Side-chain swaps in a minibinder against an NFACT RNA-binding domain-containing protein

The starting design was a 72-residue minibinder that rested two helices against its target and paired a short strand with the target's backbone. The target was an NFACT RNA-binding domain-containing protein from a viral metagenome, possibly a single domain of it. All structures and outcomes described here were computed rather than measured.

Target sequence: MYTEKFNDKYTILVGRTQEQNQAIVSRTKKMNQNALWFHVGNGFSSPHGILYDNTKHTATKYDKDAIIRAAGLVKQFSKESIKSLHAITVEYIPIKYVETTDVPGLVHLKKTPNKIVI

Starting binder sequence: NLNLSEEERRRIYRRIVRRIRRLMERLRRLRERGEGGSPEAEAIIREIEDIIRAAANSGLRFATHVQGADNQ

Modelled complex:
Amino acid sequence: MYTEKFNDKYTILVGRTQEQNQAIVSRTKKMNQNALWFHVGNGFSSPHGILYDNTKHTATKYDKDAIIRAAGLVKQFSKESIKSLHAITVEYIPIKYVETTDVPGLVHLKKTPNKIVI
Amino acid sequence: NLNLSEEERRRIYRRIVRRIRRLMERLRRLRERGEGGSPEAEAIIREIEDIIRAAANSGLRFATHVQGADNQ
């Protein structure tokens, strides 16, 4: 699992295996329902990314540079055909709106995610 | 699928998830044989992606490790 501290305020997680992608969603939902979940858009398979304020789990506002960094890491850990693209859409949403299914690594979004182009 | 009934939406969702589950079981077996980076494994990933794109309003998103990918 990839882990990065950003600006001493944020923690970023990116799943590297199917088991890790399942675990970071289920564990993060229990720890901090305000964490942001990240995924490549347009139906592509990609790692799950997580961004949260490691100093305050009730925080709902996130600095834009942290969102950009988390989205960039999800792109970076994606397959070569996605990583090599000049610009891609990455989706993000509070993890409380992300539900796991009975298929590991497959989730269901309850609301339309935010989008950022990386 | 414009304004489908709630029951029709649930039935479509369950069908999609069951189809993806079967594809994931095939992928798991390939990984157990060391074939997670094979053309067959790549084709399974593409098929799942096609299913999700065809059901664009389903809210489903898929994350798996592709063996031999550059995300080590």

The binder's first helix lay against target residues Gln18, Asp102, Val103, Leu106 and His108. Its second helix met the target loop from Asn42 to Ser45 and reached Lys79. The binder strand, Arg61 to Thr64, made backbone hydrogen bonds to the target's His39, Ser46, Gly105 and Val107, then continued into a loop. Each variant carried one swap and was compared with the running best, which at first was this design.

Met24Glu, in the first helix, ranked lower than the start. Methionine had rested against the target's Gln18 and Val103, whereas glutamate only grazed them. A carboxylate is costly to strip of water and was probably a poor neighbor for the nonpolar valine.

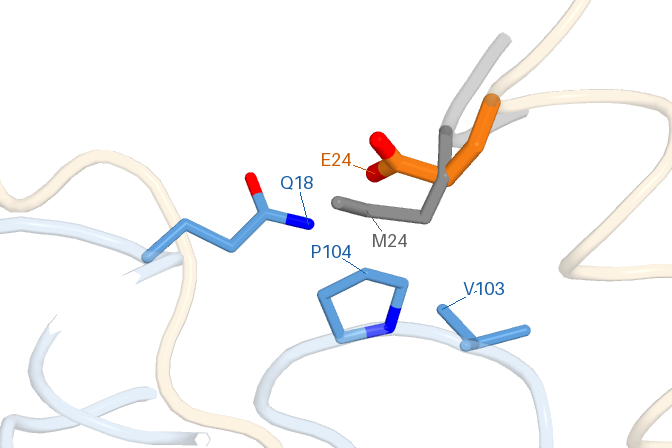
Met24Glu, with the old side chain in gray, the new one in orange, and target residues Gln18, Val103 and Pro104 in blue. Dashes in these pictures mark polar contacts in a single prediction; the text follows the consensus of the predictions, so the two can differ.

Ile20Phe, one turn earlier in that helix, was disfavored by the calculation. Isoleucine had packed against target Leu106. The ring met target Val103 instead, and binder Val17 also lost touch with Leu106. Both side chains are hydrophobic, so size or shape was the likely problem.

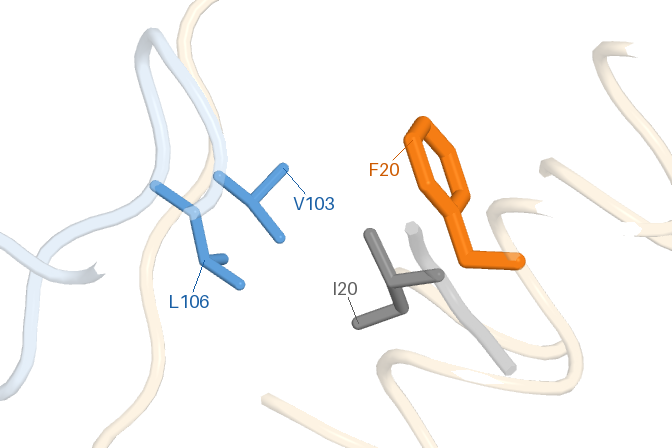
Ile20Phe beside target residues Val103 and Leu106.

Arg21Tyr came out behind in the prediction. Tyrosine preserved this first-helix position's contact with target Val103 but could not replace arginine's salt bridge to target Asp102. The missing charge pair may explain the drop.

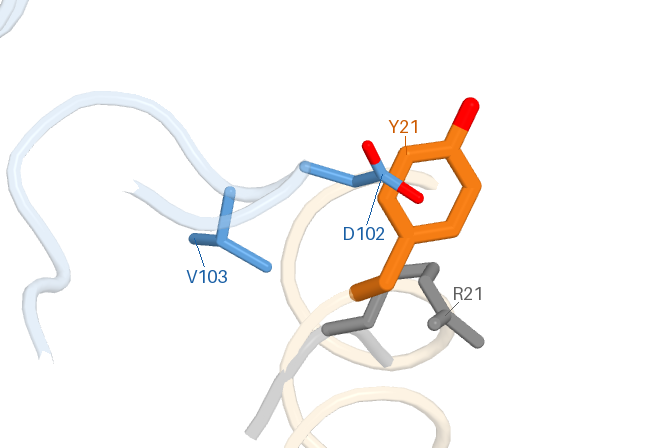
Arg21Tyr with the target's Asp102 and Val103.

In the second helix, Glu49Ser was predicted to be harmful. Glutamate had lain along the target's Gly43, Phe44 and Ser45, hydrogen bonded to the Ser45 backbone and formed a salt bridge with Lys79. Serine, apparently too short to span the gap, made no lasting contact with the target.

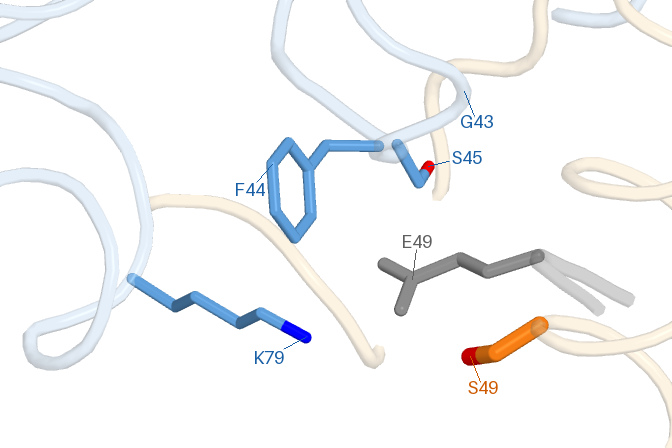
Glu49Ser near target residues Gly43, Phe44, Ser45 and Lys79.

Arg53Leu, a turn further along, ranked lower. Arginine had touched both Asn42 and Gly43 of the target, and leucine kept only Gly43. A shorter, purely nonpolar side chain may have been a poor match for the asparagine and the polar backbone of this loop.

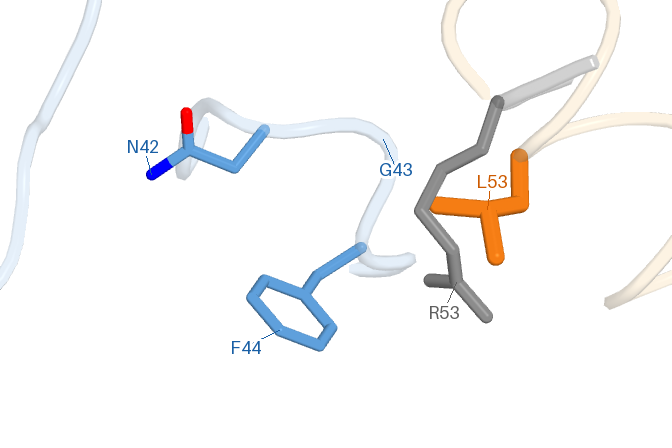
Arg53Leu alongside target residues Asn42, Gly43 and Phe44.

Leu60Met, in the loop before the strand, was predicted to be harmless but no improvement, so the start remained the running best. Methionine, a nonpolar residue of similar size, covered target Leu106 and His108 as leucine had. The hydrogen bond from binder Arg31 to target Gln18 disappeared here, as it had in every earlier variant, so its loss alone was unlikely to explain their lower ranks.

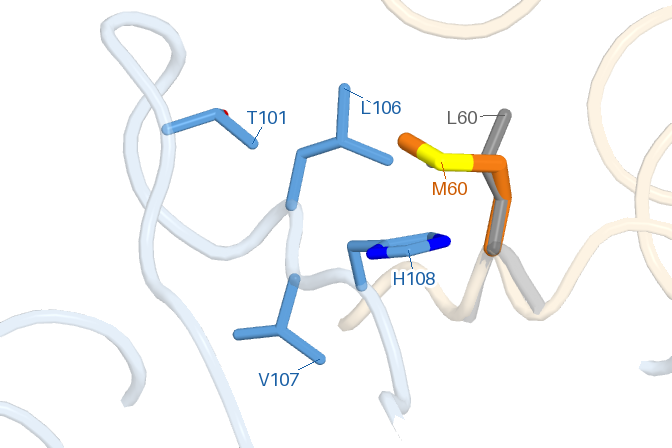
Leu60Met among target residues Thr101, Leu106, Val107 and His108.

Val66Ile, in the loop after the strand, ranked far higher and became the running best. Valine had made no persistent contact with the target. Isoleucine packed against target Ser45 and hydrogen bonded to it through its own backbone.

The binder also shifted on the target. Backbone bonds to target His39 and Ser46 passed from binder Phe62 to Thr64, suggesting that the strand had slid by two residues, and Phe62 now lay against target Leu106 and His108. Binder Arg61 gained a backbone pairing with target Leu109, Val17 moved from target Leu106 to Thr101, and Met24 drew away from target Val103. One extra methylene group adds little surface, so the large gain probably reflected this whole rearrangement.

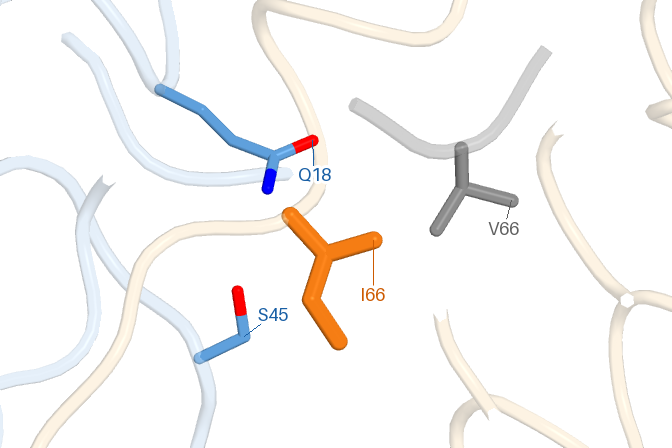
Val66Ile with target residues Gln18 and Ser45, the old binder laid onto the new pose.

Made on this new background, Met24Leu was expected to give a much weaker binder. Methionine now only brushed target Gln18 and Val103, and leucine did the same. The contacts did not explain so large a drop.

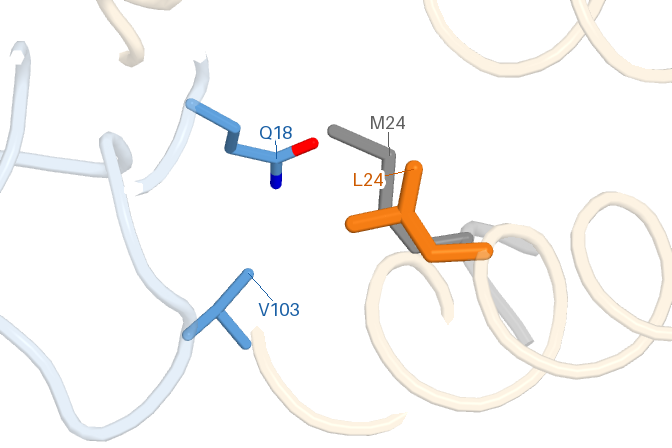
Met24Leu next to the target's Gln18 and Val103.

The strand swap Phe62His was disfavored by the calculation. Histidine gave up phenylalanine's packing against target Leu106 and His108. It touched and hydrogen bonded to target Ser45, while its backbone bonded to His39 and Ser46. The pose shifted, binder Arg61 lost its backbone pairing with target Leu109, and several contacts of the starting design returned. The more polar ring seemed to have sent the strand back toward its earlier alignment.

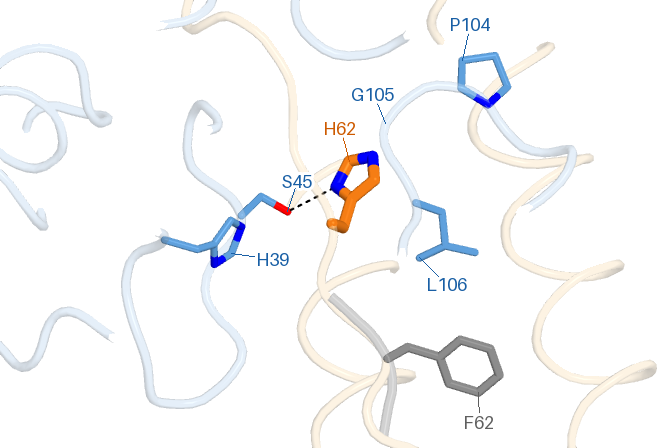
Phe62His with target residues His39, Ser45 and Leu106, the old binder superimposed on the new pose.

Thr64Ile, at the end of the strand, came out ahead and joined Val66Ile in the running best. Isoleucine kept the backbone bonds to target His39 and Ser46 and the packing against Leu106, but lacked threonine's hydrogen bond to the backbone of target Gly105. That glycine paired with the backbone of binder His65 instead. Binder Ile52 also reached target Gly43, and Arg61 gained a hydrogen bond to target Thr112 while losing its salt bridge to Glu91 and its contact with Pro113. Isoleucine shares threonine's strand-friendly branching at the beta carbon, and its nonpolar surface plausibly suited Leu106 better.

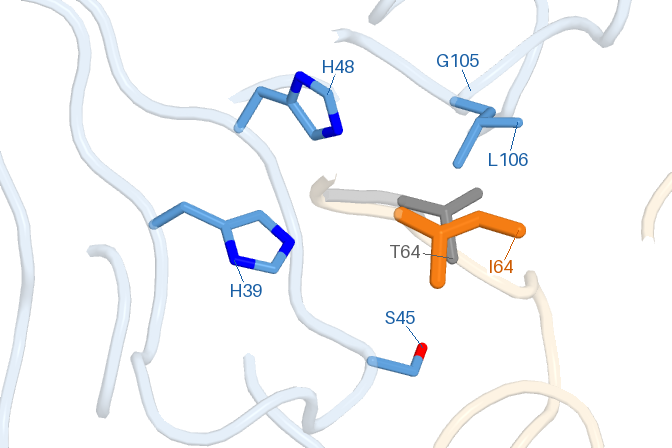
Thr64Ile amid target residues His39, Ser45, His48, Gly105 and Leu106.

With both isoleucines in place, Phe62Ile ranked lower. The new side chain held on to target His108 but lost Leu106, although binder Val17 picked up a contact there. Taken with the histidine variant, this suggested that position 62 needed a side chain both nonpolar and large enough to bridge the two target residues.

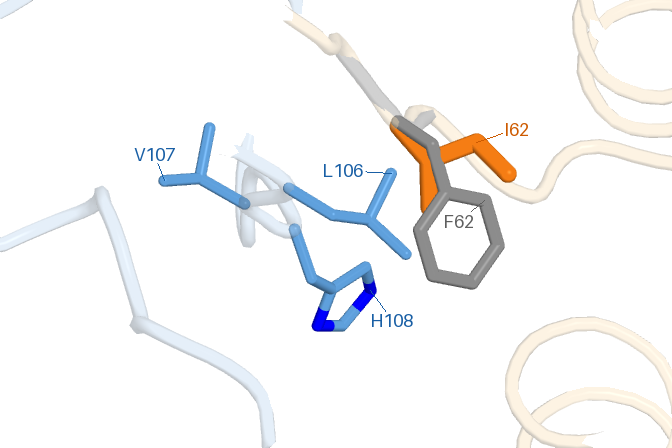
Phe62Ile by target residues Leu106, Val107 and His108.

Arg53Lys ranked about level with the running best and was not kept. In this pose arginine had leaned on target Asn42 and hydrogen bonded to its backbone, whereas lysine scarcely reached Asn42 or Gly43. Those interactions apparently contributed little.

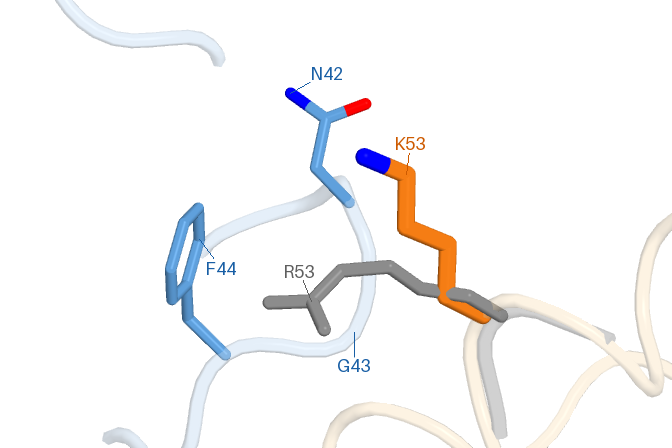
Arg53Lys near the target's Asn42, Gly43 and Phe44.

Back in the first helix, Val17Ile made no appreciable difference to the prediction, and valine stayed. Both side chains touched target Thr101, and the added carbon found no new partner.

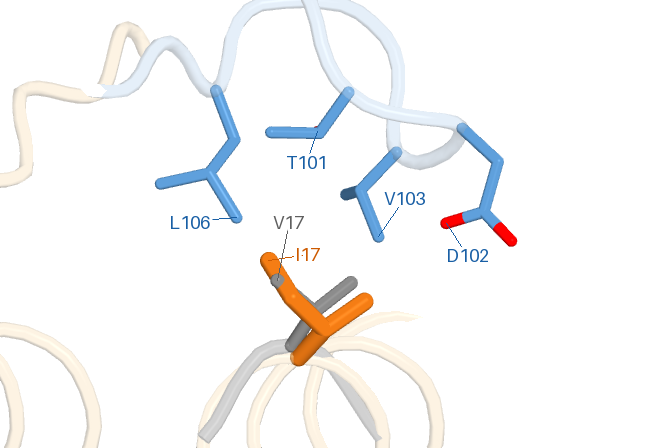
Val17Ile with target residues Thr101, Asp102, Val103 and Leu106.

Glu49Leu was predicted to be harmless, though not helpful, and was not carried forward. Leucine rested on target Ser45, giving up glutamate's contacts with Gly43 and Phe44, its hydrogen bond to the Ser45 backbone and its salt bridge to Lys79. Binder Arg53 took over from Ile52 at target Gly43 and bonded to its backbone. Since serine had ranked lower here, reaching the loop may have mattered more than charge, although serine was tried in the earlier pose.

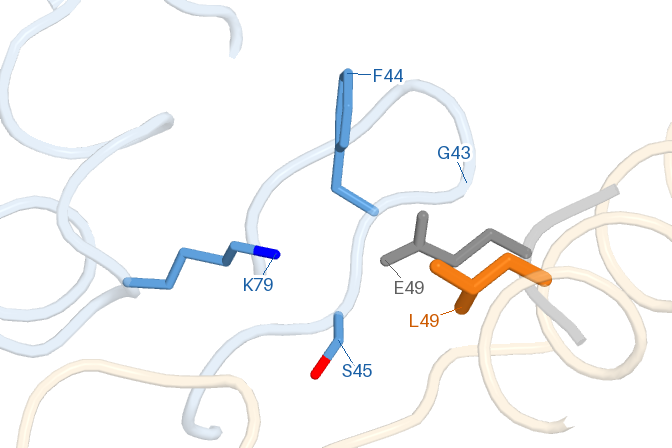
Glu49Leu beside target residues Gly43, Phe44, Ser45 and Lys79.

Near the binder's C terminus, Asp70Tyr came out about even and left the running best unchanged. Aspartate had touched target Lys79, while tyrosine found no stable partner. This contact at the tail therefore seemed dispensable.

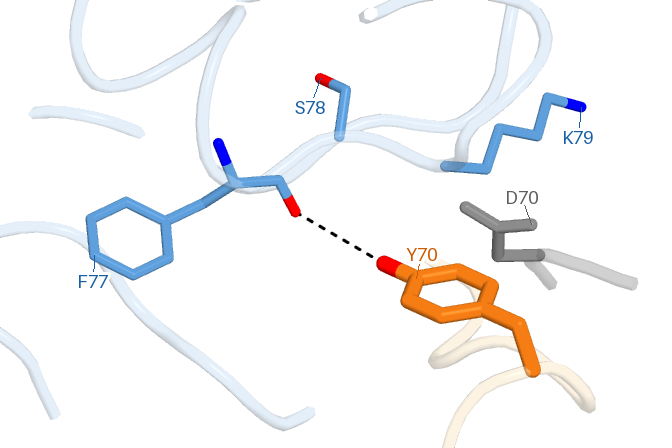
Asp70Tyr with target residues Phe77, Ser78 and Lys79, the old binder overlaid on the new pose.

Gln67Asp, in the same loop, was neither favored nor disfavored, and glutamine was retained. Aspartate kept the contacts with target Thr17 and Gln18 and added hydrogen bonds with Gln18 involving each residue's backbone, while binder His65 gained a contact with Thr17. New hydrogen bonds often just replace bonds to water, which may be why these brought no gain.

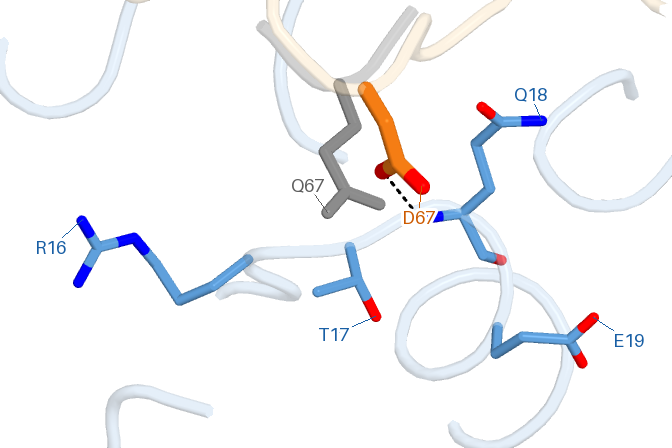
Gln67Asp alongside target residues Arg16, Thr17, Gln18 and Glu19.

Tyr13Phe, in the first helix, ranked about the same and was set aside. Tyrosine had touched target Thr101 and His108, and phenylalanine kept only His108. The hydroxyl group and the Thr101 contact appeared to matter little.

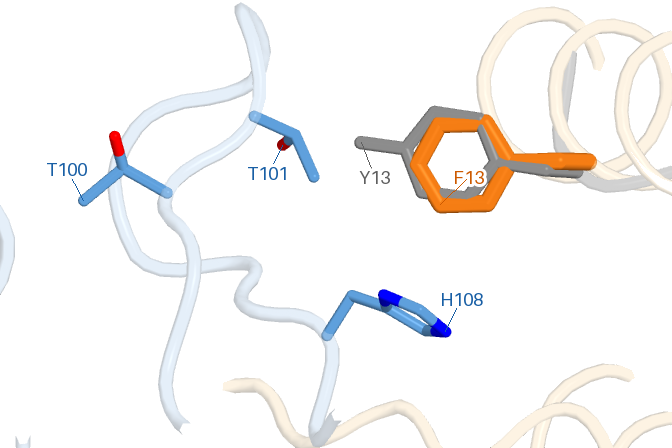
Tyr13Phe near target residues Thr100, Thr101 and His108.

Arg53Gln was predicted to be neutral, so arginine remained. Like lysine, glutamine lost the hydrogen bond to the backbone of target Asn42 and only skimmed Asn42 and Gly43. A positive charge thus seemed unnecessary. Polarity may have been what separated these two from leucine, though leucine was tried before the pose changed.

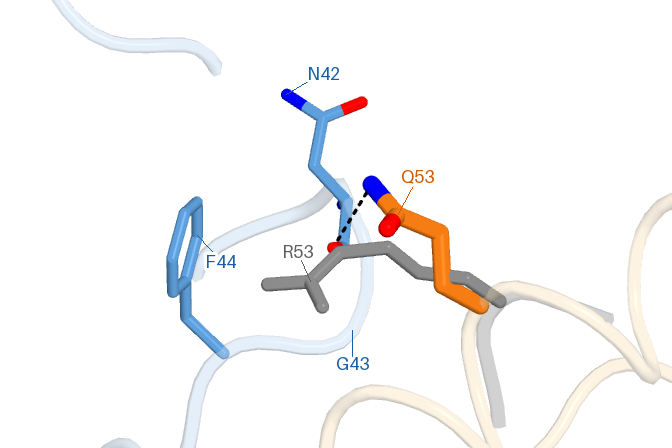
Arg53Gln with the target's Asn42, Gly43 and Phe44.

The best design overall carried Val66Ile and Thr64Ile. It ranked far higher than the start, and its interface was predicted with confidence.

Final binder sequence: NLNLSEEERRRIYRRIVRRIRRLMERLRRLRERGEGGSPEAEAIIREIEDIIRAAANSGLRFAIHIQGADNQ

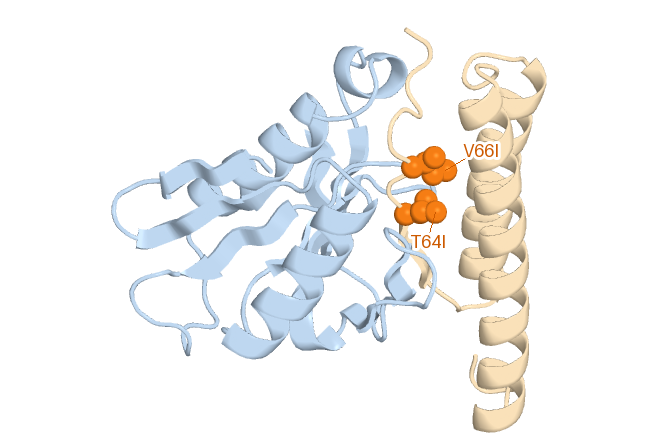
The whole final complex, with the target in pale blue, the binder in pale orange, and the changed side chains, Ile64 and Ile66, as orange spheres.

Against this target, the predictions favored an extended binder segment held by backbone hydrogen bonds: Arg61 to target Leu109, Ala63 to Val107, Ile64 to His39 and Ser46, His65 to Gly105, and Ile66 to Ser45. Along it they favored nonpolar side chains at alternating positions, with phenylalanine at 62 spanning target Leu106 and His108, isoleucine at 64 against Leu106, and isoleucine at 66 against Ser45.

In the binder's helices, the calculation preferred isoleucine at 20 against target Leu106, arginine at 21 beside Val103, and methionine at 24, despite its faint contacts. Facing the target loop from Asn42 to Ser45, it accepted glutamate or leucine at 49 and a long polar side chain at 53. Binder positions 13, 17, 60, 67 and 70 each tolerated the one swap tried, without benefit. The changes to avoid, judged in the poses where they were tried, were histidine or isoleucine at 62, aromatic rings at 20 or 21, glutamate or leucine at 24, a side chain as short as serine at 49, and leucine at 53.